The target is the autoproteolytic subunit of the error-prone translesion DNA polymerase V from Flavobacterium, or possibly one domain of it. Its site spans β-strands and adjoining loops, and the binder is a nanobody.

Target: MDIPFFPDGVSAGFPSPADDYCEQTISLDTEVFGNAPFTKFCVRVTGTSMKDAGIDHGDIVVVDKGIEPADHDIAVCVLNGEFTLKRLKVEKDSLWLLPENNQFKPIPIPKDADFEVWGIVTHTLKYHRKRK

Starting nanobody: QVQLVESGGGLVQAGGSLRLSCAASGFTIEGKRAAWYRQAPGKEREWVAAINERIGLTRYADSVKGRFTISRDNAKNTVYLQMNSLKPEDTAVYYCNVKDFPNPGEKDDYWGQGTQVTVSA

Computed backbone of the complex, before any changes:
């Protein structure tokens, strides 16, 4: 579904002129899911451990199981049967799950743990209009 | 039919080498966690090595680090354990394990029947 798109942007600080206005469109399905929608999932976030990465309780994250995990990725992981959302720290002989909240501690992944990266977070959907 | 079949075990003298294979059928191992475990007579099953394909990380128990290498060949749908510098304490039945987490709350956990490795002094 194509939606009007203004690629020149608007200023969050100062008003921007719209002198070079061009009617363009964007498809969020294309931008978010691209050519491989069957590897993409939406997951509701619970908890606050990723607050400083801009991911809050109640947000929806788009997770892609087709992306090869890398150091510094935000990922949905399985650790001993429990799903968690953390930043990956991948070293040569060690793996850590890093929260983005200083009230939480980094989690070293034991060598013998049942661990897997389920998918990589590519987008956060944040609804800014709340009642109460 | 979903199946893991280990092979390559046998009798070897200390200092020797063996290569174990674990062939999967009925599912693909690509993208899944693969591991080797072993159980010596009268002992509990212990973890030996794992490969997490998605992050490309291989990990080893301290007792085998530097001597064993886990690998996989996705085209052959097979996991390997190269065992070098074998010691009598490596004598055990070796089991292949593949795990997948297809959805939240779901786990696929596959085990082979084992292959015997015997290391003589």
């Amino acid at each position: 579904m194509d939606i009007p798109f203004f690629p020149d942007g608007v200023s969050a600080g100062f008003p921007s002129p719209a002198d070079d206005y061009c009617e363009q469109t964007i498809s969020l399905d294309t931008e978010v899911f691209g050519n491989a929608p069957f590897t993409k999932f939406c997951v509701r976030v619970t908890g606050t451990s990723m607050k400083d990465a801009g991911i809050d309780h109640g947000d929806i994250v788009v997770v892609d199981k087709g992306i090869e995990p890398a150091d510094h990725d935000i990922a949905v992981c399985v650790l001993n049967g429990e799903f968690t959302l953390k930043r990956l720290k991948v070293e040569k002989d060690s793996l850590w799950l890093l929260p983005e909240n200083n009230q939480f501690k980094p989690i070293p992944i034991p060598k013998d743990a049942d661990f897997e990266v389920w998918g990589i977070v590519t987008h956060t959907l944040k609804y800014h209009r709340k009642r109460k | 039919q979903v199946q893991l079949v280990e092979s390559g075990g046998g009798l070897v003298q200390a200092g020797g080498s063996l290569r174990l294979s674990c062939a999967a059928s009925g599912f693909t191992i690509e993208g899944k966690r693969a591991a080797w475990y072993r159980q010596a007579p009268g002992k509990e099953r212990e973890w030996v090595a794992a490969i997490n394909e998605r992050i490309g990380l291989t990990r080893y128990a301290d007792s085998v680090k530097g001597r064993f290498t886990i690998s996989r060949d996705n085209a052959k749908n097979t996991v390997y354990l190269q065992m070098n510098s074998l010691k009598p304490e490596d004598t055990a039945v070796y089991y292949c394990n593949v795990k997948d987490f297809p959805n939240p709350g779901e786990k696929d956990d596959y085990w082979g029947q084992g292959t015997q490795v015997t290391v003589s002094a």

Numbering runs sequentially along each chain, not by an antibody scheme. The target's site includes strand residues V78, F83, V90, L95 and F115–G119, and loop residues K65–I67, P69 and I109–D114. All structures and binding effects are model predictions, and experiments might disagree. Each mutant is built from, and compared with, the incumbent, the best design so far.

## Mutant 1

G31K, R54L and P102L together sharply reduce predicted binding, leaving no reliable pose. Binder R54, in CDR2, hydrogen-bonds to the backbone of target K65, I67 and V117 and forms a salt bridge with E116. Leucine can do neither, a plausible but unisolated cause.

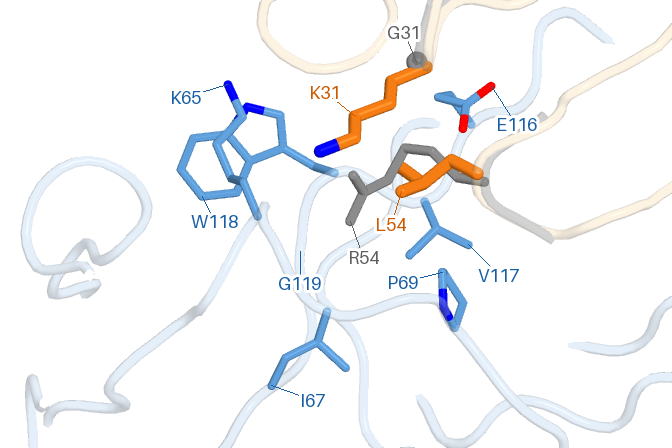
R54L and G31K overlaid on the incumbent's pose near target K65, I67 and E116, with old side chains gray, new ones orange and target residues blue. Dashes in these pictures mark polar contacts in a single prediction; a bond that most other predictions lack is treated as absent in the text.

## Mutant 2

With A34S, N52I and I55L, predicted binding is improved. In CDR2, I52 trades asparagine's hydrogen bonds to target F115 and E116 for packing against F115. L55 keeps target P69 and also reaches L95 and V117, while S34 makes no lasting contact. Binder R54 gains a hydrogen bond to the target's W118 backbone. Fuller nonpolar coverage may explain the gain, though the substitutions are not separated. All three are carried forward.

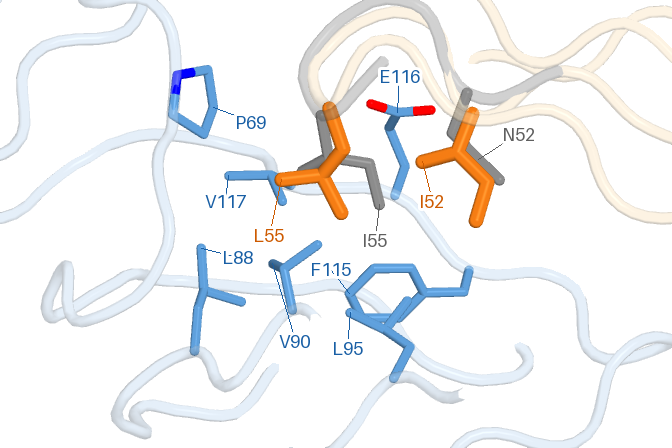
I55L and N52I beside target P69, L95, F115 and V117.

## Mutant 3

R54W alone is predicted to be highly deleterious, and the complex becomes uncertain. Arginine's guanidinium group can donate hydrogen bonds to several target backbone carbonyls at once, which a rigid indole probably cannot reproduce.

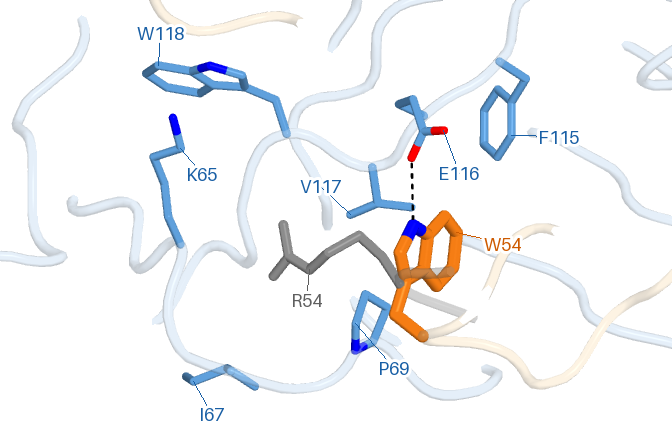
R54W with target K65, I67, V117 and W118.

## Mutant 4

P104D gives a much poorer predicted binder, without a dependable pose. This CDR3 proline rests against target F83 and W118. Aspartate would put charge against those aromatic rings and may also loosen the loop.

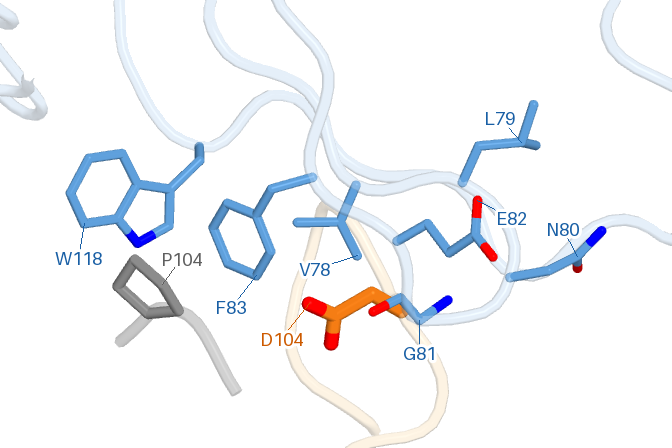
P104D overlaid on the incumbent's pose near target F83 and W118.

## Mutant 5

Combining R33L, L55F, F101E and G105R is predicted to be very harmful. No convincing complex emerges. Leucine cannot keep the salt bridge from CDR1 R33 to target D114, and glutamate replaces a CDR3 ring lying against target V78, but blame cannot be apportioned.

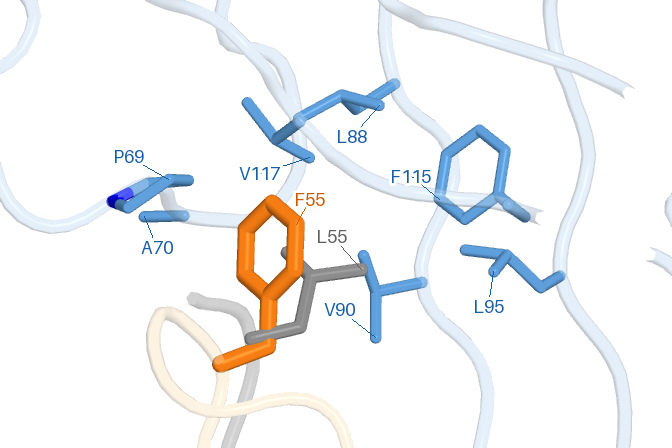
L55F overlaid on the incumbent's pose near target P69, L95 and V117.

## Mutant 6

R33K, R54E and P102V greatly reduce predicted binding, and the binder cannot be placed reliably. Lysine preserves the charge at 33, whereas glutamate at 54 would face target backbone carbonyls and E116. That mismatch is a likely contributor.

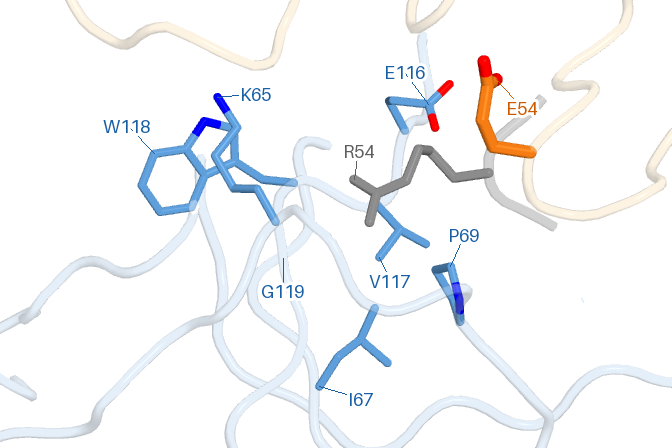
R54E overlaid on the incumbent's pose near target K65, I67 and E116.

## Mutant 7

P102I is predicted to be harmful. The binder's backbone at this CDR3 position loses its hydrogen bonds to target K65 and W118, and isoleucine only grazes W118. Binder R54 also stops packing against target E116. Proline probably holds the loop in a shape suited to those bonds.

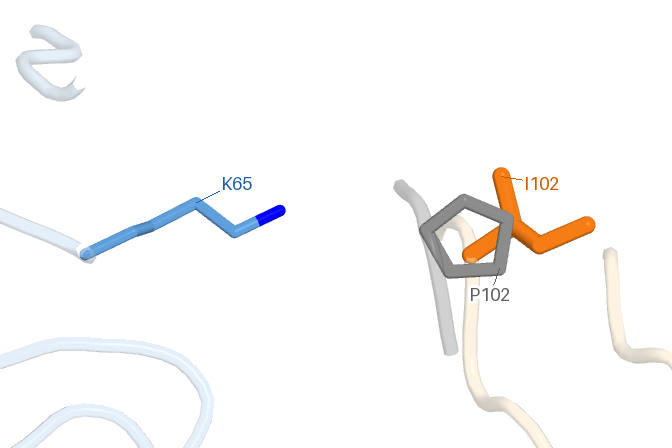
P102I beside target K65.

## Mutant 8

The R33L, L55W and G105L mutant is a far poorer predicted binder, with no settled pose. It removes the charge pairing with target D114 and adds bulk both against P69, L95 and V117 and near F83. Any of these could be responsible.

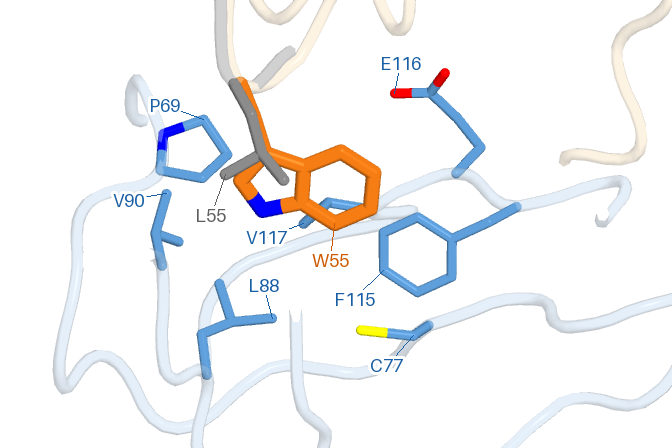
L55W overlaid on the incumbent's pose near target P69, V90 and V117.

## Mutant 9

L55F alone reduces predicted binding. The ring keeps leucine's partners and adds target L88 and V90. However, binder R54 and P102 lose their hydrogen bonds to target W118, and binder K65 loses its salt bridge with target D93. The larger side chain may fill its patch at the cost of shifting the binder.

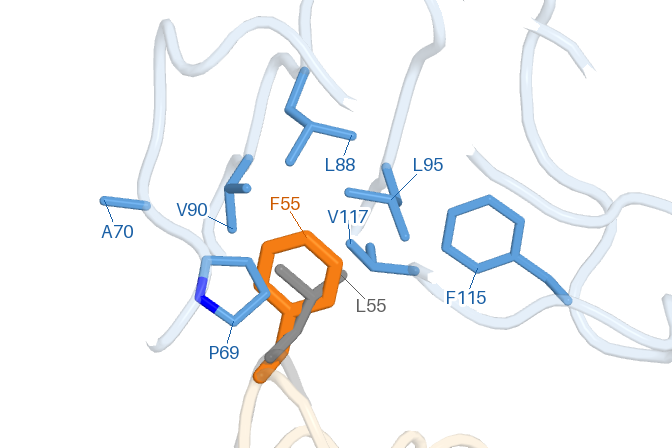
L55F among target P69, L88, V90, L95 and V117.

## Mutant 10

I52V, L55K, R59G and P102R are jointly predicted to be strongly deleterious, and the docking is unresolved. Lysine brings charge to a nonpolar patch, while glycine removes the CDR2 arginine that hydrogen-bonds to the backbone of target I109 and P110. Neither effect is isolated.

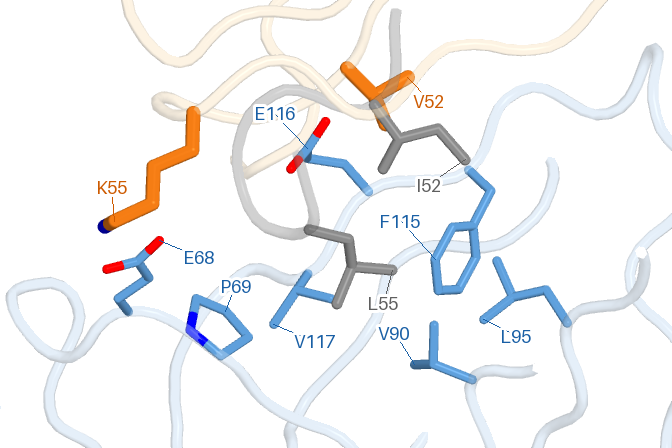
L55K and I52V overlaid on the incumbent's pose near target P69, L95 and F115.

## Mutant 11

R33I by itself greatly reduces predicted binding, leaving no credible pose. Isoleucine offers neither the salt bridge to target D114 nor the hydrogen bond to the A113 backbone, suggesting that these polar links anchor CDR1.

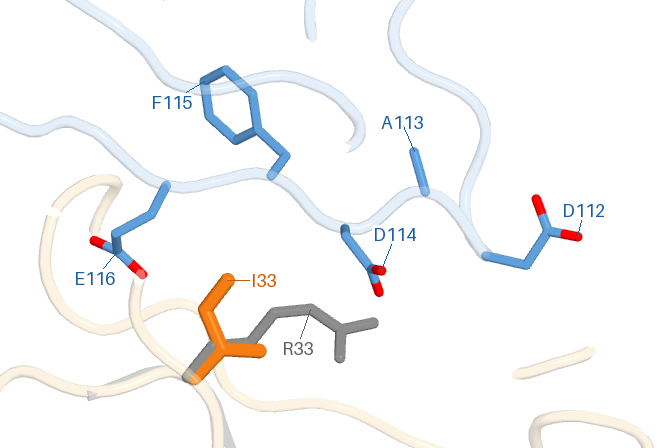
R33I overlaid on the incumbent's pose near target A113 and D114.

## Mutant 12

Predicted binding falls steeply with I52L, L57S, R59Y and G105A, and the binder's placement is uncertain. Serine would give up the nonpolar contact of binder L57 with target V90, and tyrosine is unlikely to match arginine's bonds to I109 and P110. Their separate costs are unknown.

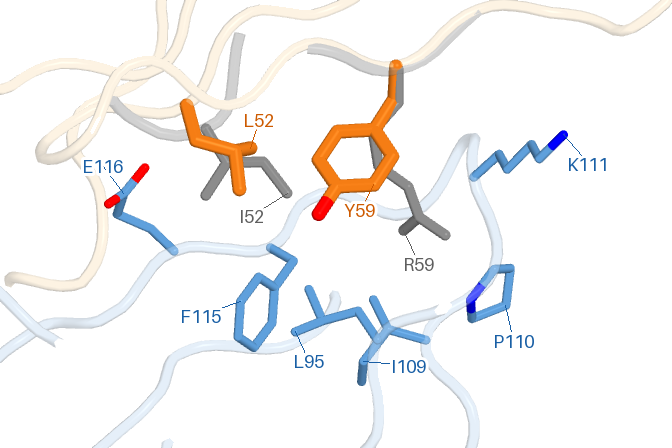
R59Y and I52L overlaid on the incumbent's pose near target I109, P110 and F115.

## Mutant 13

I52G is predicted to be very harmful, yielding no trustworthy complex. Glycine has no side chain to meet target F115, as isoleucine and the original asparagine each do, and may make CDR2 too flexible.

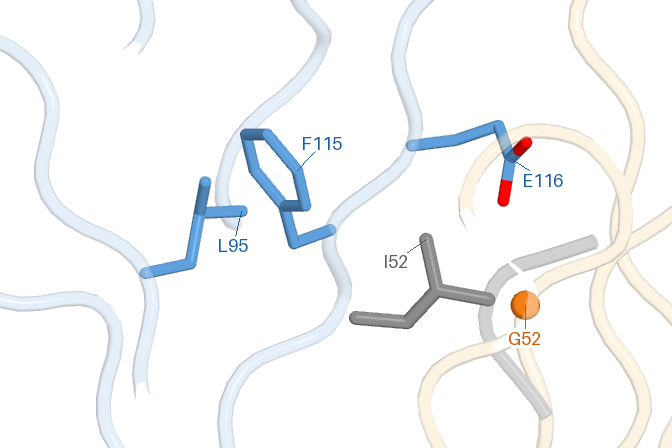
I52G with target L95, F115 and E116.

## Mutant 14

F101W is predicted to be beneficial. Tryptophan keeps the contact with target V78 and the backbone hydrogen bond to W118, and also packs against F83, D114 and E116. The broader ring apparently outweighs the loss of the salt bridge between binder K65 and target D93. This mutant becomes the incumbent.

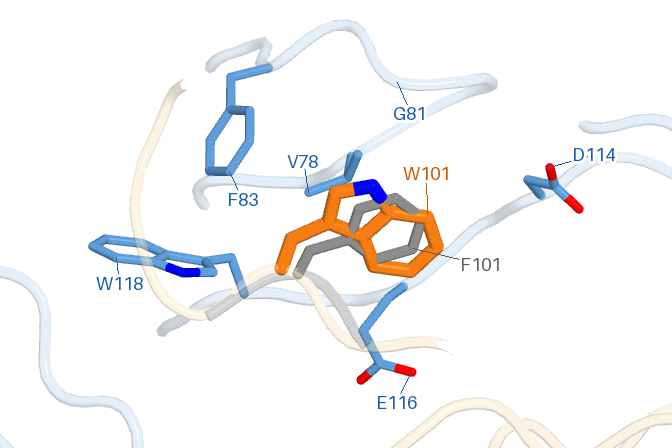
F101W among target V78, F83, D114 and E116.

## Mutant 15

E53L, N103S and P104A make a much poorer predicted binder, whose pose is unreliable. Binder E53 has no persistent contact and N103 only brushes the target. Losing the proline against target F83 and W118 is therefore the likeliest cause, consistent with P104D.

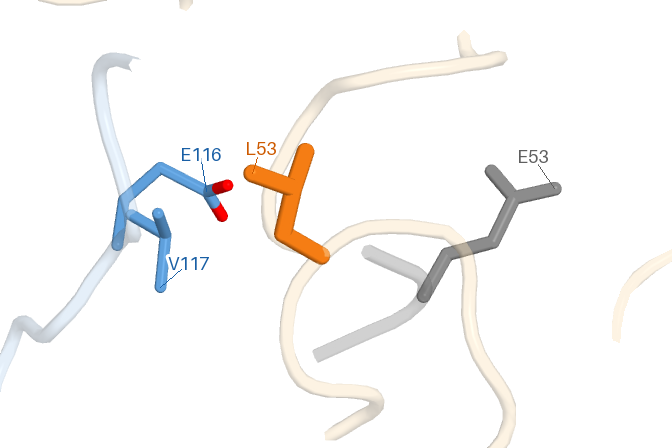
E53L overlaid on the incumbent's pose near target E116 and V117.

## Mutant 16

I51E, E53L, N103S and D108I together improve predicted binding. L53 gains a hydrogen bond from its backbone to target E116, and removing glutamate near that acidic residue may ease repulsion. E51 and S103 touch the target only lightly, I108 has no steady contact, and binder P102 loses its bond to target W118, so contacts explain the gain only partly. All four are kept. Their success with E53L and N103S included further implicates P104A in mutant 15.

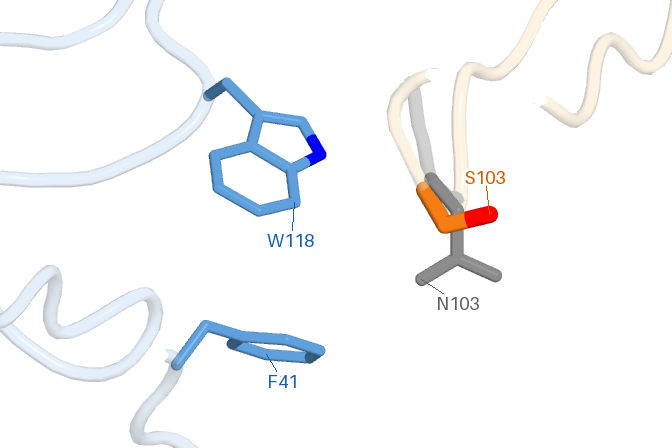
N103S near target F41 and W118.

## Final design

Mutant 16 is the best overall, a far better predicted binder than the start, with a confidently modelled interface. It carries A34S, I51E, N52I, E53L, I55L, F101W, N103S and D108I.

Final nanobody: QVQLVESGGGLVQAGGSLRLSCAASGFTIEGKRSAWYRQAPGKEREWVAAEILRLGLTRYADSVKGRFTISRDNAKNTVYLQMNSLKPEDTAVYYCNVKDWPSPGEKIDYWGQGTQVTVSA

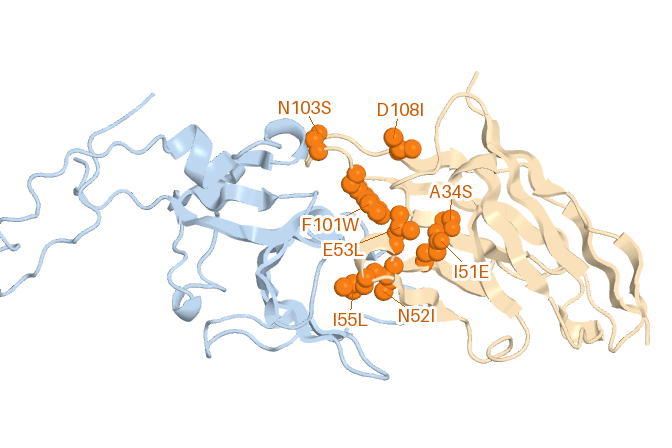
The final complex, with the target pale blue, the binder pale orange and side chains that differ from the start as orange spheres.

The predictions favor arginine at binder position 33, paired with target D114, and at 54, bonded to the target backbone at K65, I67, V117 and W118. Binder R59 against target I109–K111, and the salt bridges from binder D62 and K99 to target K111 and D114, persist but are not tested singly.

Among nonpolar contacts, the predictions favor isoleucine at 52 against target F115, leucine at 55 against P69, V90, L95 and V117, and tryptophan at 101 across V78 and F83. Prolines at 102 and 104 appear to keep CDR3 in shape. Changes to avoid are replacing R33, R54 or these prolines, glycine at 52, an aromatic ring at 55, and charge against the nonpolar patches.